Fitting a nanobody to a bacterial DNA-binding protein

The nanobody covers a mostly helical surface on its target, a DNA-binding protein from Pseudomonadota. One part is rich in glutamine, while another has hydrophobic side chains bordered by charged ones. All structures here are computed, and each effect on binding is a judgment from a model's scoring of the interface, not a measurement.

Target sequence: MPTLGEKIRTLRKRQGLTLDQLALQVSASKSSIWELENKEKARPSADRIDAIAQALGVTSAFLLDDTQAEPSRKVADEAFFRKYEQLDEPVKRQLQDILEVLDRKRD

Starting nanobody: QVQLVESGGGLVQAGGSLRLSCAASGRIFGIQLEAWFRRAPGKEREFVAAINWVGGYPYYTDSVKGRFTISRDHAKNTVSLQMNSLRPEDTAVYYCAAFGPSVSSGKQSLSWGQGTRVTVSA

Numbering runs sequentially along each chain, without an antibody scheme. Mutations are always in the binder, and each design is built on and compared with the template, the best design so far.

With methionine in place of Tyr57 and phenylalanine in place of Tyr59, predicted binding is far weaker. In the template, Tyr57 hydrogen-bonds to the backbone of target Pro71 and Arg73, and Tyr59 to target Asp77. Losing both hydroxyls may explain the drop, but the mutant cannot be placed reliably, so its contacts are unknown.

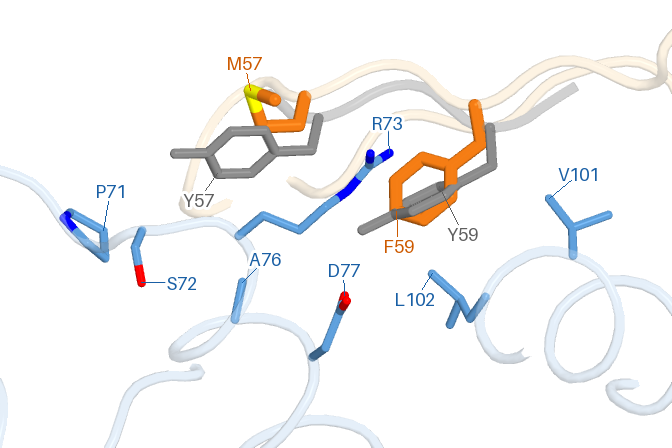
Methionine replaces Tyr57 and phenylalanine replaces Tyr59 (old gray, new orange) near target Pro71, Arg73 and Asp77 (blue). Each close-up shows one of several predicted models, with close polar atoms joined by dashes; only those that persist from model to model count as bonds in the text.

Aspartate in place of Ile28, glutamine in place of Pro101 and arginine in place of Ser104 give a predicted gain. None of the old residues makes steady contact. Now Gln101 hydrogen-bonds to target Gln25 and Lys83, binder Arg104 rests against target Leu24, and Asp28 grazes target Gln21. The credit cannot be divided, and all three enter the template.

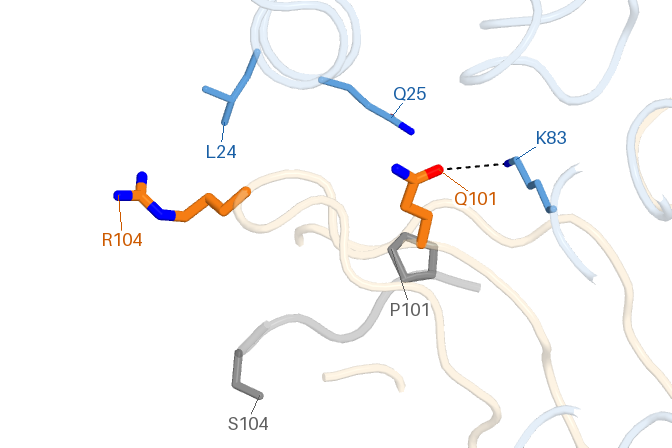
Glutamine replaces Pro101 and arginine replaces Ser104 near target Leu24, Gln25 and Lys83.

A design with asparagine in place of Gly30 is predicted to bind better and becomes the template. Glycine only brushes target Leu17. Asparagine packs against it and hydrogen-bonds to target Gln15, Gln25 and the backbone of target Ala55. An amide both donates and accepts hydrogen bonds, which probably suits this polar patch.

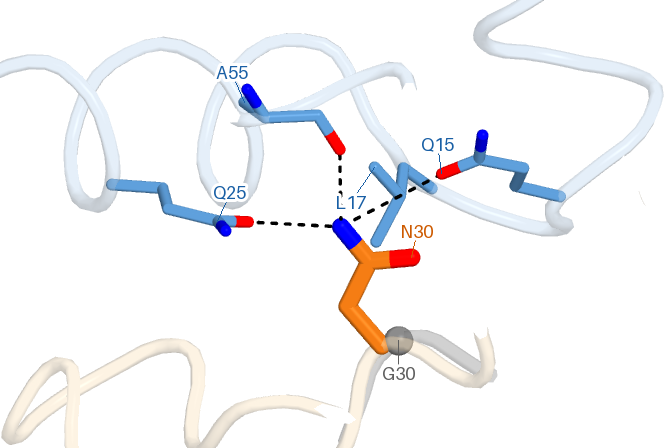
Asparagine replaces Gly30 among target Gln15, Leu17, Gln25 and Ala55.

Glutamate in place of Tyr57 brings a large predicted loss. It forms a salt bridge with target Arg73, but gives up the bond to target Pro71 and the packing along target Ser72, Arg73 and Ala76. A complementary charge apparently cannot repay the loss of a well-seated ring.

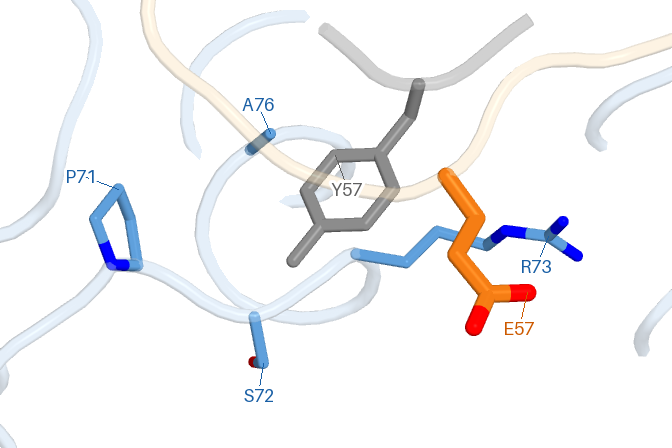
Glutamate replaces Tyr57 beside target Pro71, Ser72, Arg73 and Ala76.

With asparagine in place of Gly106 and leucine in place of Gln108, predicted binding is stronger. Asn106 hydrogen-bonds to target Gln25, where glycine offers no steady contact, although binder Gln101 loses its own bond there. Leu108 keeps the packing against target Lys83 and Leu87 and adds Gln86. Either change could help, and both are carried forward.

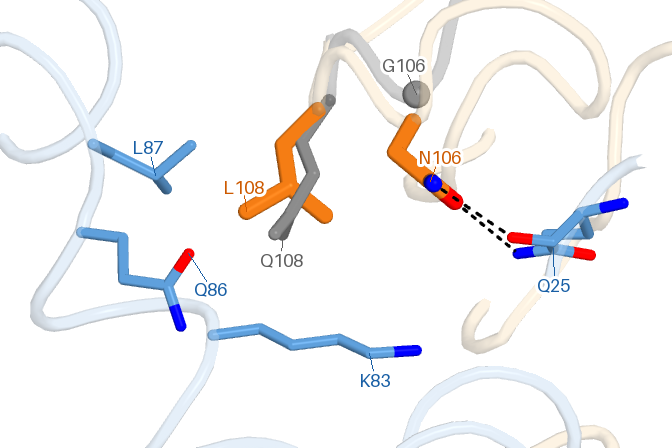
Asparagine replaces Gly106 and leucine replaces Gln108 near target Gln25, Lys83, Gln86 and Leu87.

Asparagine in place of Asp28, threonine in place of Trp53 and methionine in place of Phe99 make a design that is inferior by the score. Asn28 gains a hydrogen bond to target Gln21, but Thr53 no longer brushes target Gln15, and Met99 misses target Leu95. Reduced packing is a plausible cause, though no mutation is isolated.

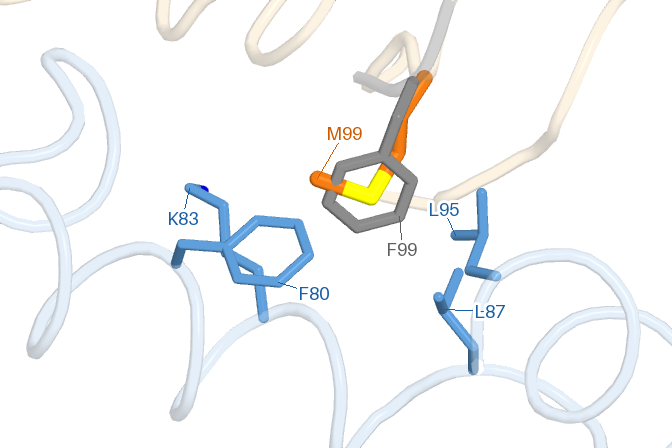
Methionine replaces Phe99 among target Phe80, Lys83, Leu87 and Leu95.

Aspartate in place of Gln32 and tyrosine in place of Gln101 weaken predicted binding. Both glutamines hydrogen-bond to target Lys83. Asp32 substitutes a salt bridge, Tyr101 only lies against target Gln25, and binder Asn106 loses a bond to that residue. The charge pair seems not to offset the disturbed polar network.

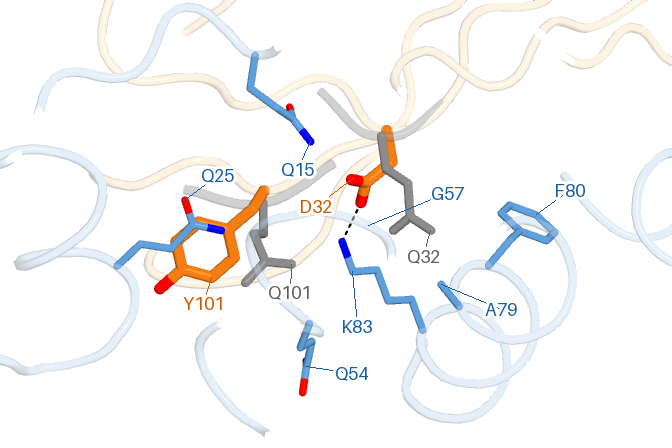
Aspartate replaces Gln32 and tyrosine replaces Gln101 near target Gln25, Phe80 and Lys83.

With phenylalanine in place of Leu108, the nanobody is predicted to bind worse. The ring trades target Gln86 for Gln54. Meanwhile, binder Gln101 switches its hydrogen bond from target Lys83 to Gln25, and binder Asn106 loses a bond there. The extra bulk may unsettle CDR3.

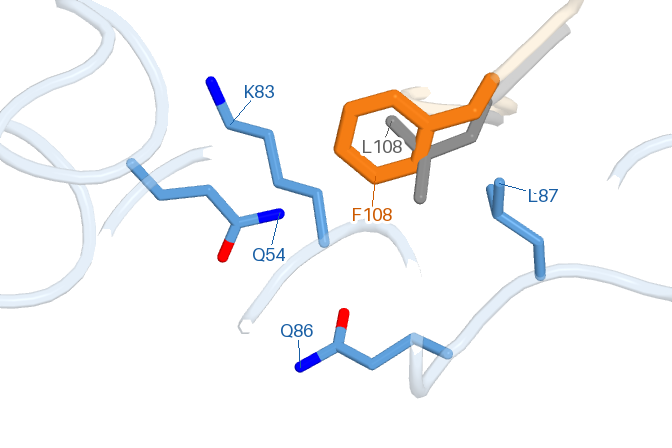
Phenylalanine replaces Leu108 near target Gln54, Lys83, Gln86 and Leu87.

Glutamine in place of Ile31 leaves predicted binding about the same, and the template keeps isoleucine. Either residue merely skims target Gln15, which may be why the change in polarity matters so little.

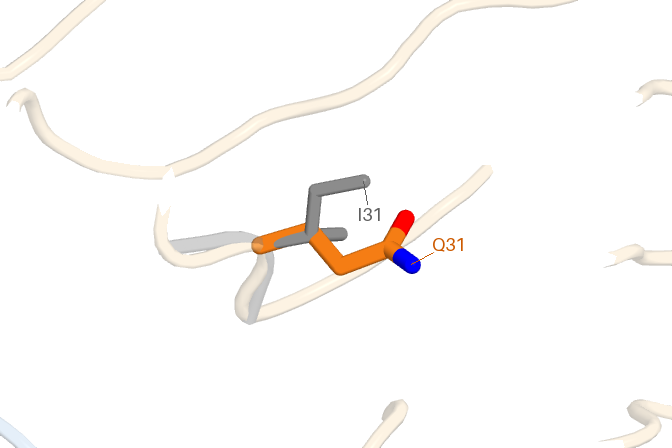
Glutamine replaces Ile31, with no target residue close enough to draw.

Tyrosine in place of both Phe99 and binder Arg104 produces a large predicted loss. Tyr104 still touches target Leu24, while Tyr99 keeps target Phe80, Leu87 and Leu95 but loses Lys83. A hydroxyl may be costly among these hydrophobic groups, although the change at 104 could also be responsible.

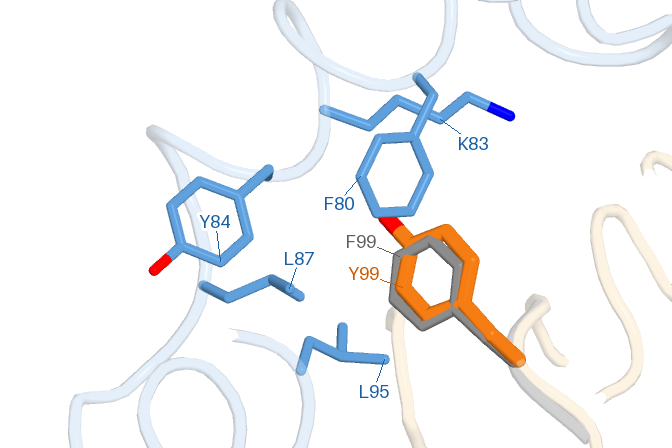
Tyrosine replaces Phe99 among target Phe80, Lys83, Tyr84, Leu87 and Leu95.

The design with alanine in place of Gly55 is superior by the score and becomes the template. Glycine has no steady contact, whereas alanine meets target Pro71. CDR1 also gains contacts, with Gln32 reaching target Gly57 and Ala79 and the Ile31 backbone bonding to target Gln15. The methyl group may fill a small gap and adjust how the nanobody sits.

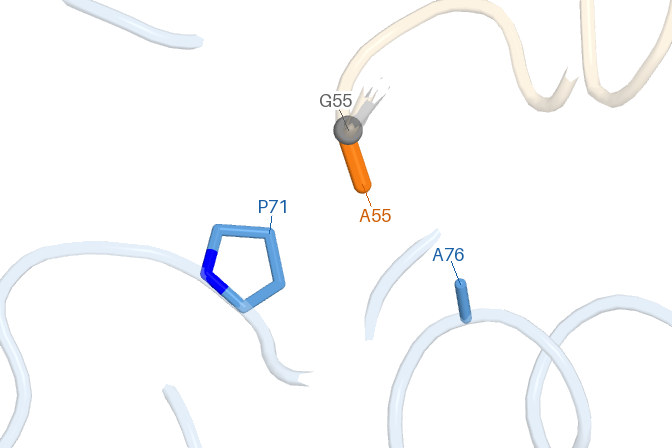
Alanine replaces Gly55 near target Pro71 and Ala76.

Valine in place of Phe99 gives a predicted loss. Phenylalanine spans target Phe80, Lys83, Leu87 and Leu95, while valine reaches only Leu95. Hydrophobicity without reach appears insufficient here.

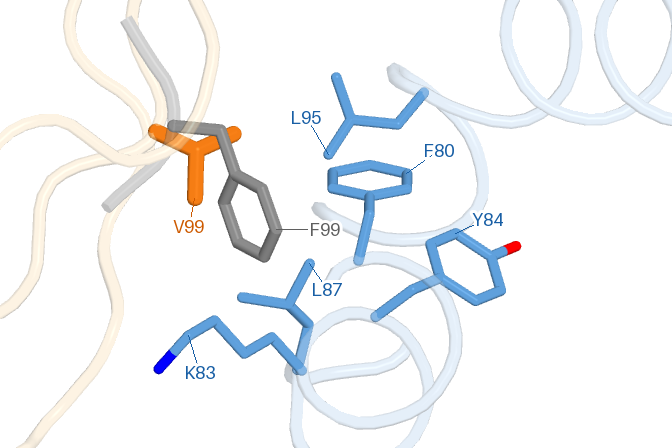
Valine replaces Phe99 among target Phe80, Lys83, Tyr84, Leu87 and Leu95.

With tryptophan in place of Val54, predicted binding is far weaker. Valine nestles against target Leu11, Arg14 and Gln15, and its backbone bonds to Arg14. Tryptophan reaches target Gly57 but loses Leu11 and that bond, and some CDR1 contacts disappear. The site probably lacks room for so large a ring.

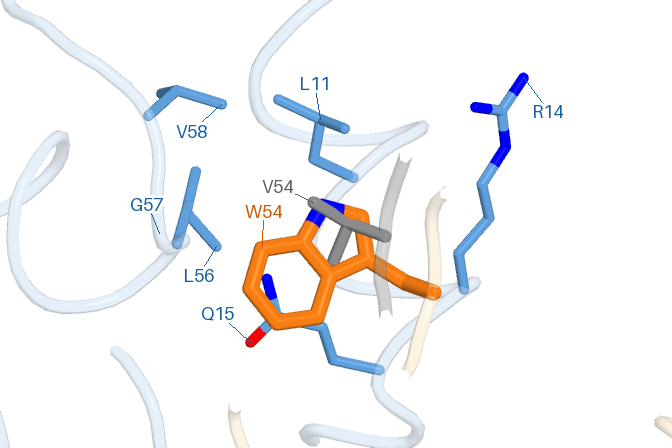
Tryptophan replaces Val54 near target Leu11, Arg14, Gln15 and Gly57.

A design with tyrosine in place of Arg27 and valine in place of Ile31 is predicted to bind worse. Val31 preserves the backbone bond to target Gln15, but position 27 loses its backbone bond to target Gln21, and binder Gln32 loses packing. Since tyrosine has the same backbone groups as arginine, a shift of the loop seems likely.

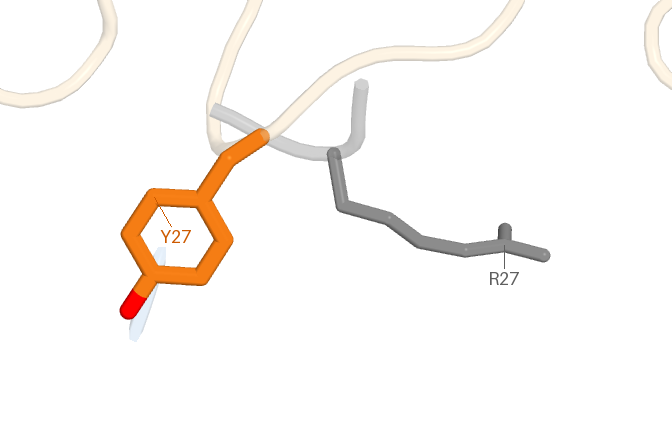
Tyrosine replaces Arg27, with the old binder laid onto the new pose and no target residue close enough to draw.

Serine in place of Ile31 and glutamine in place of Trp53 bring a predicted loss. Ser31 drops the backbone bond to target Gln15. Trp53 leans on that same glutamine and bonds to the backbone of target Arg14, whereas Gln53 only grazes them. Both mutations may loosen the hold on this helix.

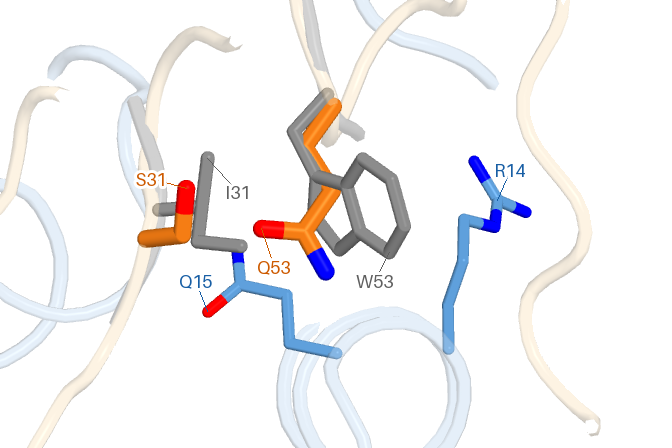
Serine replaces Ile31 and glutamine replaces Trp53 beside target Arg14 and Gln15.

With leucine in place of both Asn30 and Ala50, and glutamine in place of Pro58, the design is far inferior by the score. Leu30 touches target Leu17 but cannot reproduce asparagine's bond to target Gln25. Leu50 still meets target Ile98, and Gln58 loses a faint contact with target Arg73. The missing amide is a reasonable suspect, though crowding at 50 or a more flexible backbone at 58 could contribute.

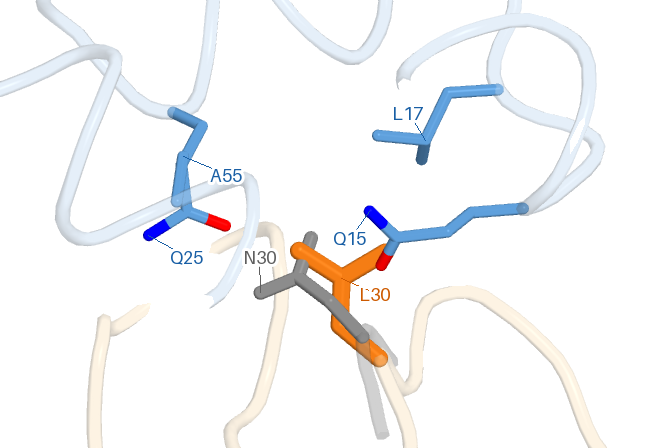
Leucine replaces Asn30 among target Gln15, Leu17, Gln25 and Ala55.

Asparagine in place of Arg27, tyrosine in place of Ile31 and lysine in place of Phe99 make predicted binding far weaker. Asn27 retains the backbone bond to target Gln21, Tyr31 loses the one to target Gln15, and Lys99 contacts only target Leu87. A charge in the hydrophobic patch is probably costly, though it is not tested alone.

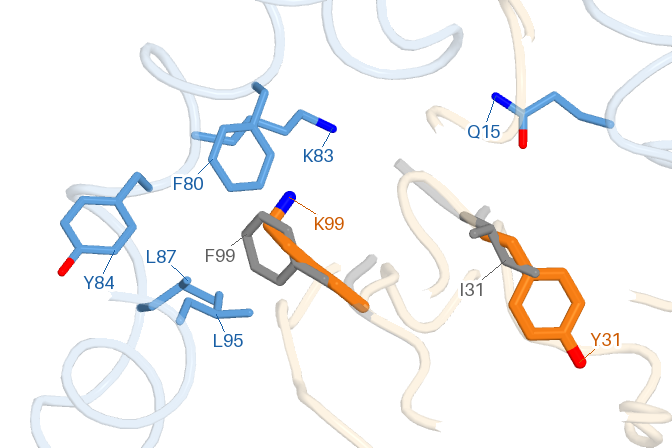
Tyrosine replaces Ile31 and lysine replaces Phe99, shown with target Gln15, Phe80, Leu87 and Leu95.

The best design overall carries Asp28, Asn30, Ala55, Gln101, Arg104, Asn106 and Leu108. It is predicted to bind far better than the starting nanobody, and its interface is modelled with confidence.

Final nanobody: QVQLVESGGGLVQAGGSLRLSCAASGRDFNIQLEAWFRRAPGKEREFVAAINWVAGYPYYTDSVKGRFTISRDHAKNTVSLQMNSLRPEDTAVYYCAAFGQSVRSNKLSLSWGQGTRVTVSA

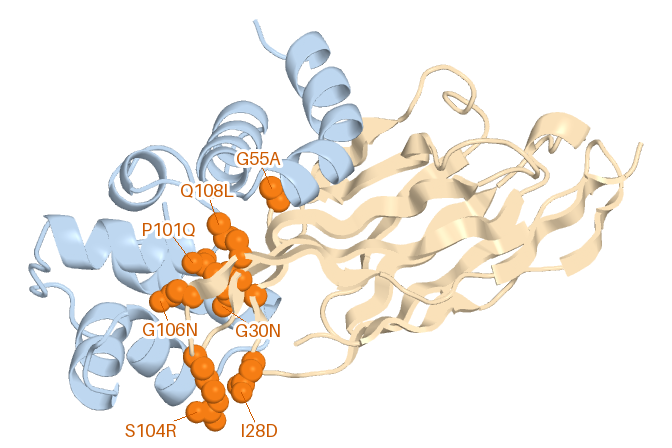
The final complex shows the target in pale blue and the binder in pale orange, with mutated side chains as orange spheres.

On this target, the predictions favor hydrophobic cover for Phe80, Leu87, Leu95 and Ile98, supplied by binder Leu33, Phe37, Phe47, Phe99, Leu108 and Leu110. Every design that replaces Phe99 scores worse, although only valine is tried alone. In CDR2, the favored residues are Tyr57 and Tyr59, which combine packing with hydrogen bonds, and compact valine and alanine at 54 and 55. The glutamine-rich patch around target Gln15 and Gln25 appears to suit amides, at binder position 30 and possibly 106.

The predictions argue against large rings at binder positions 54 and 108, smaller or more polar side chains at 99, and trading established packing or hydrogen bonds for a salt bridge.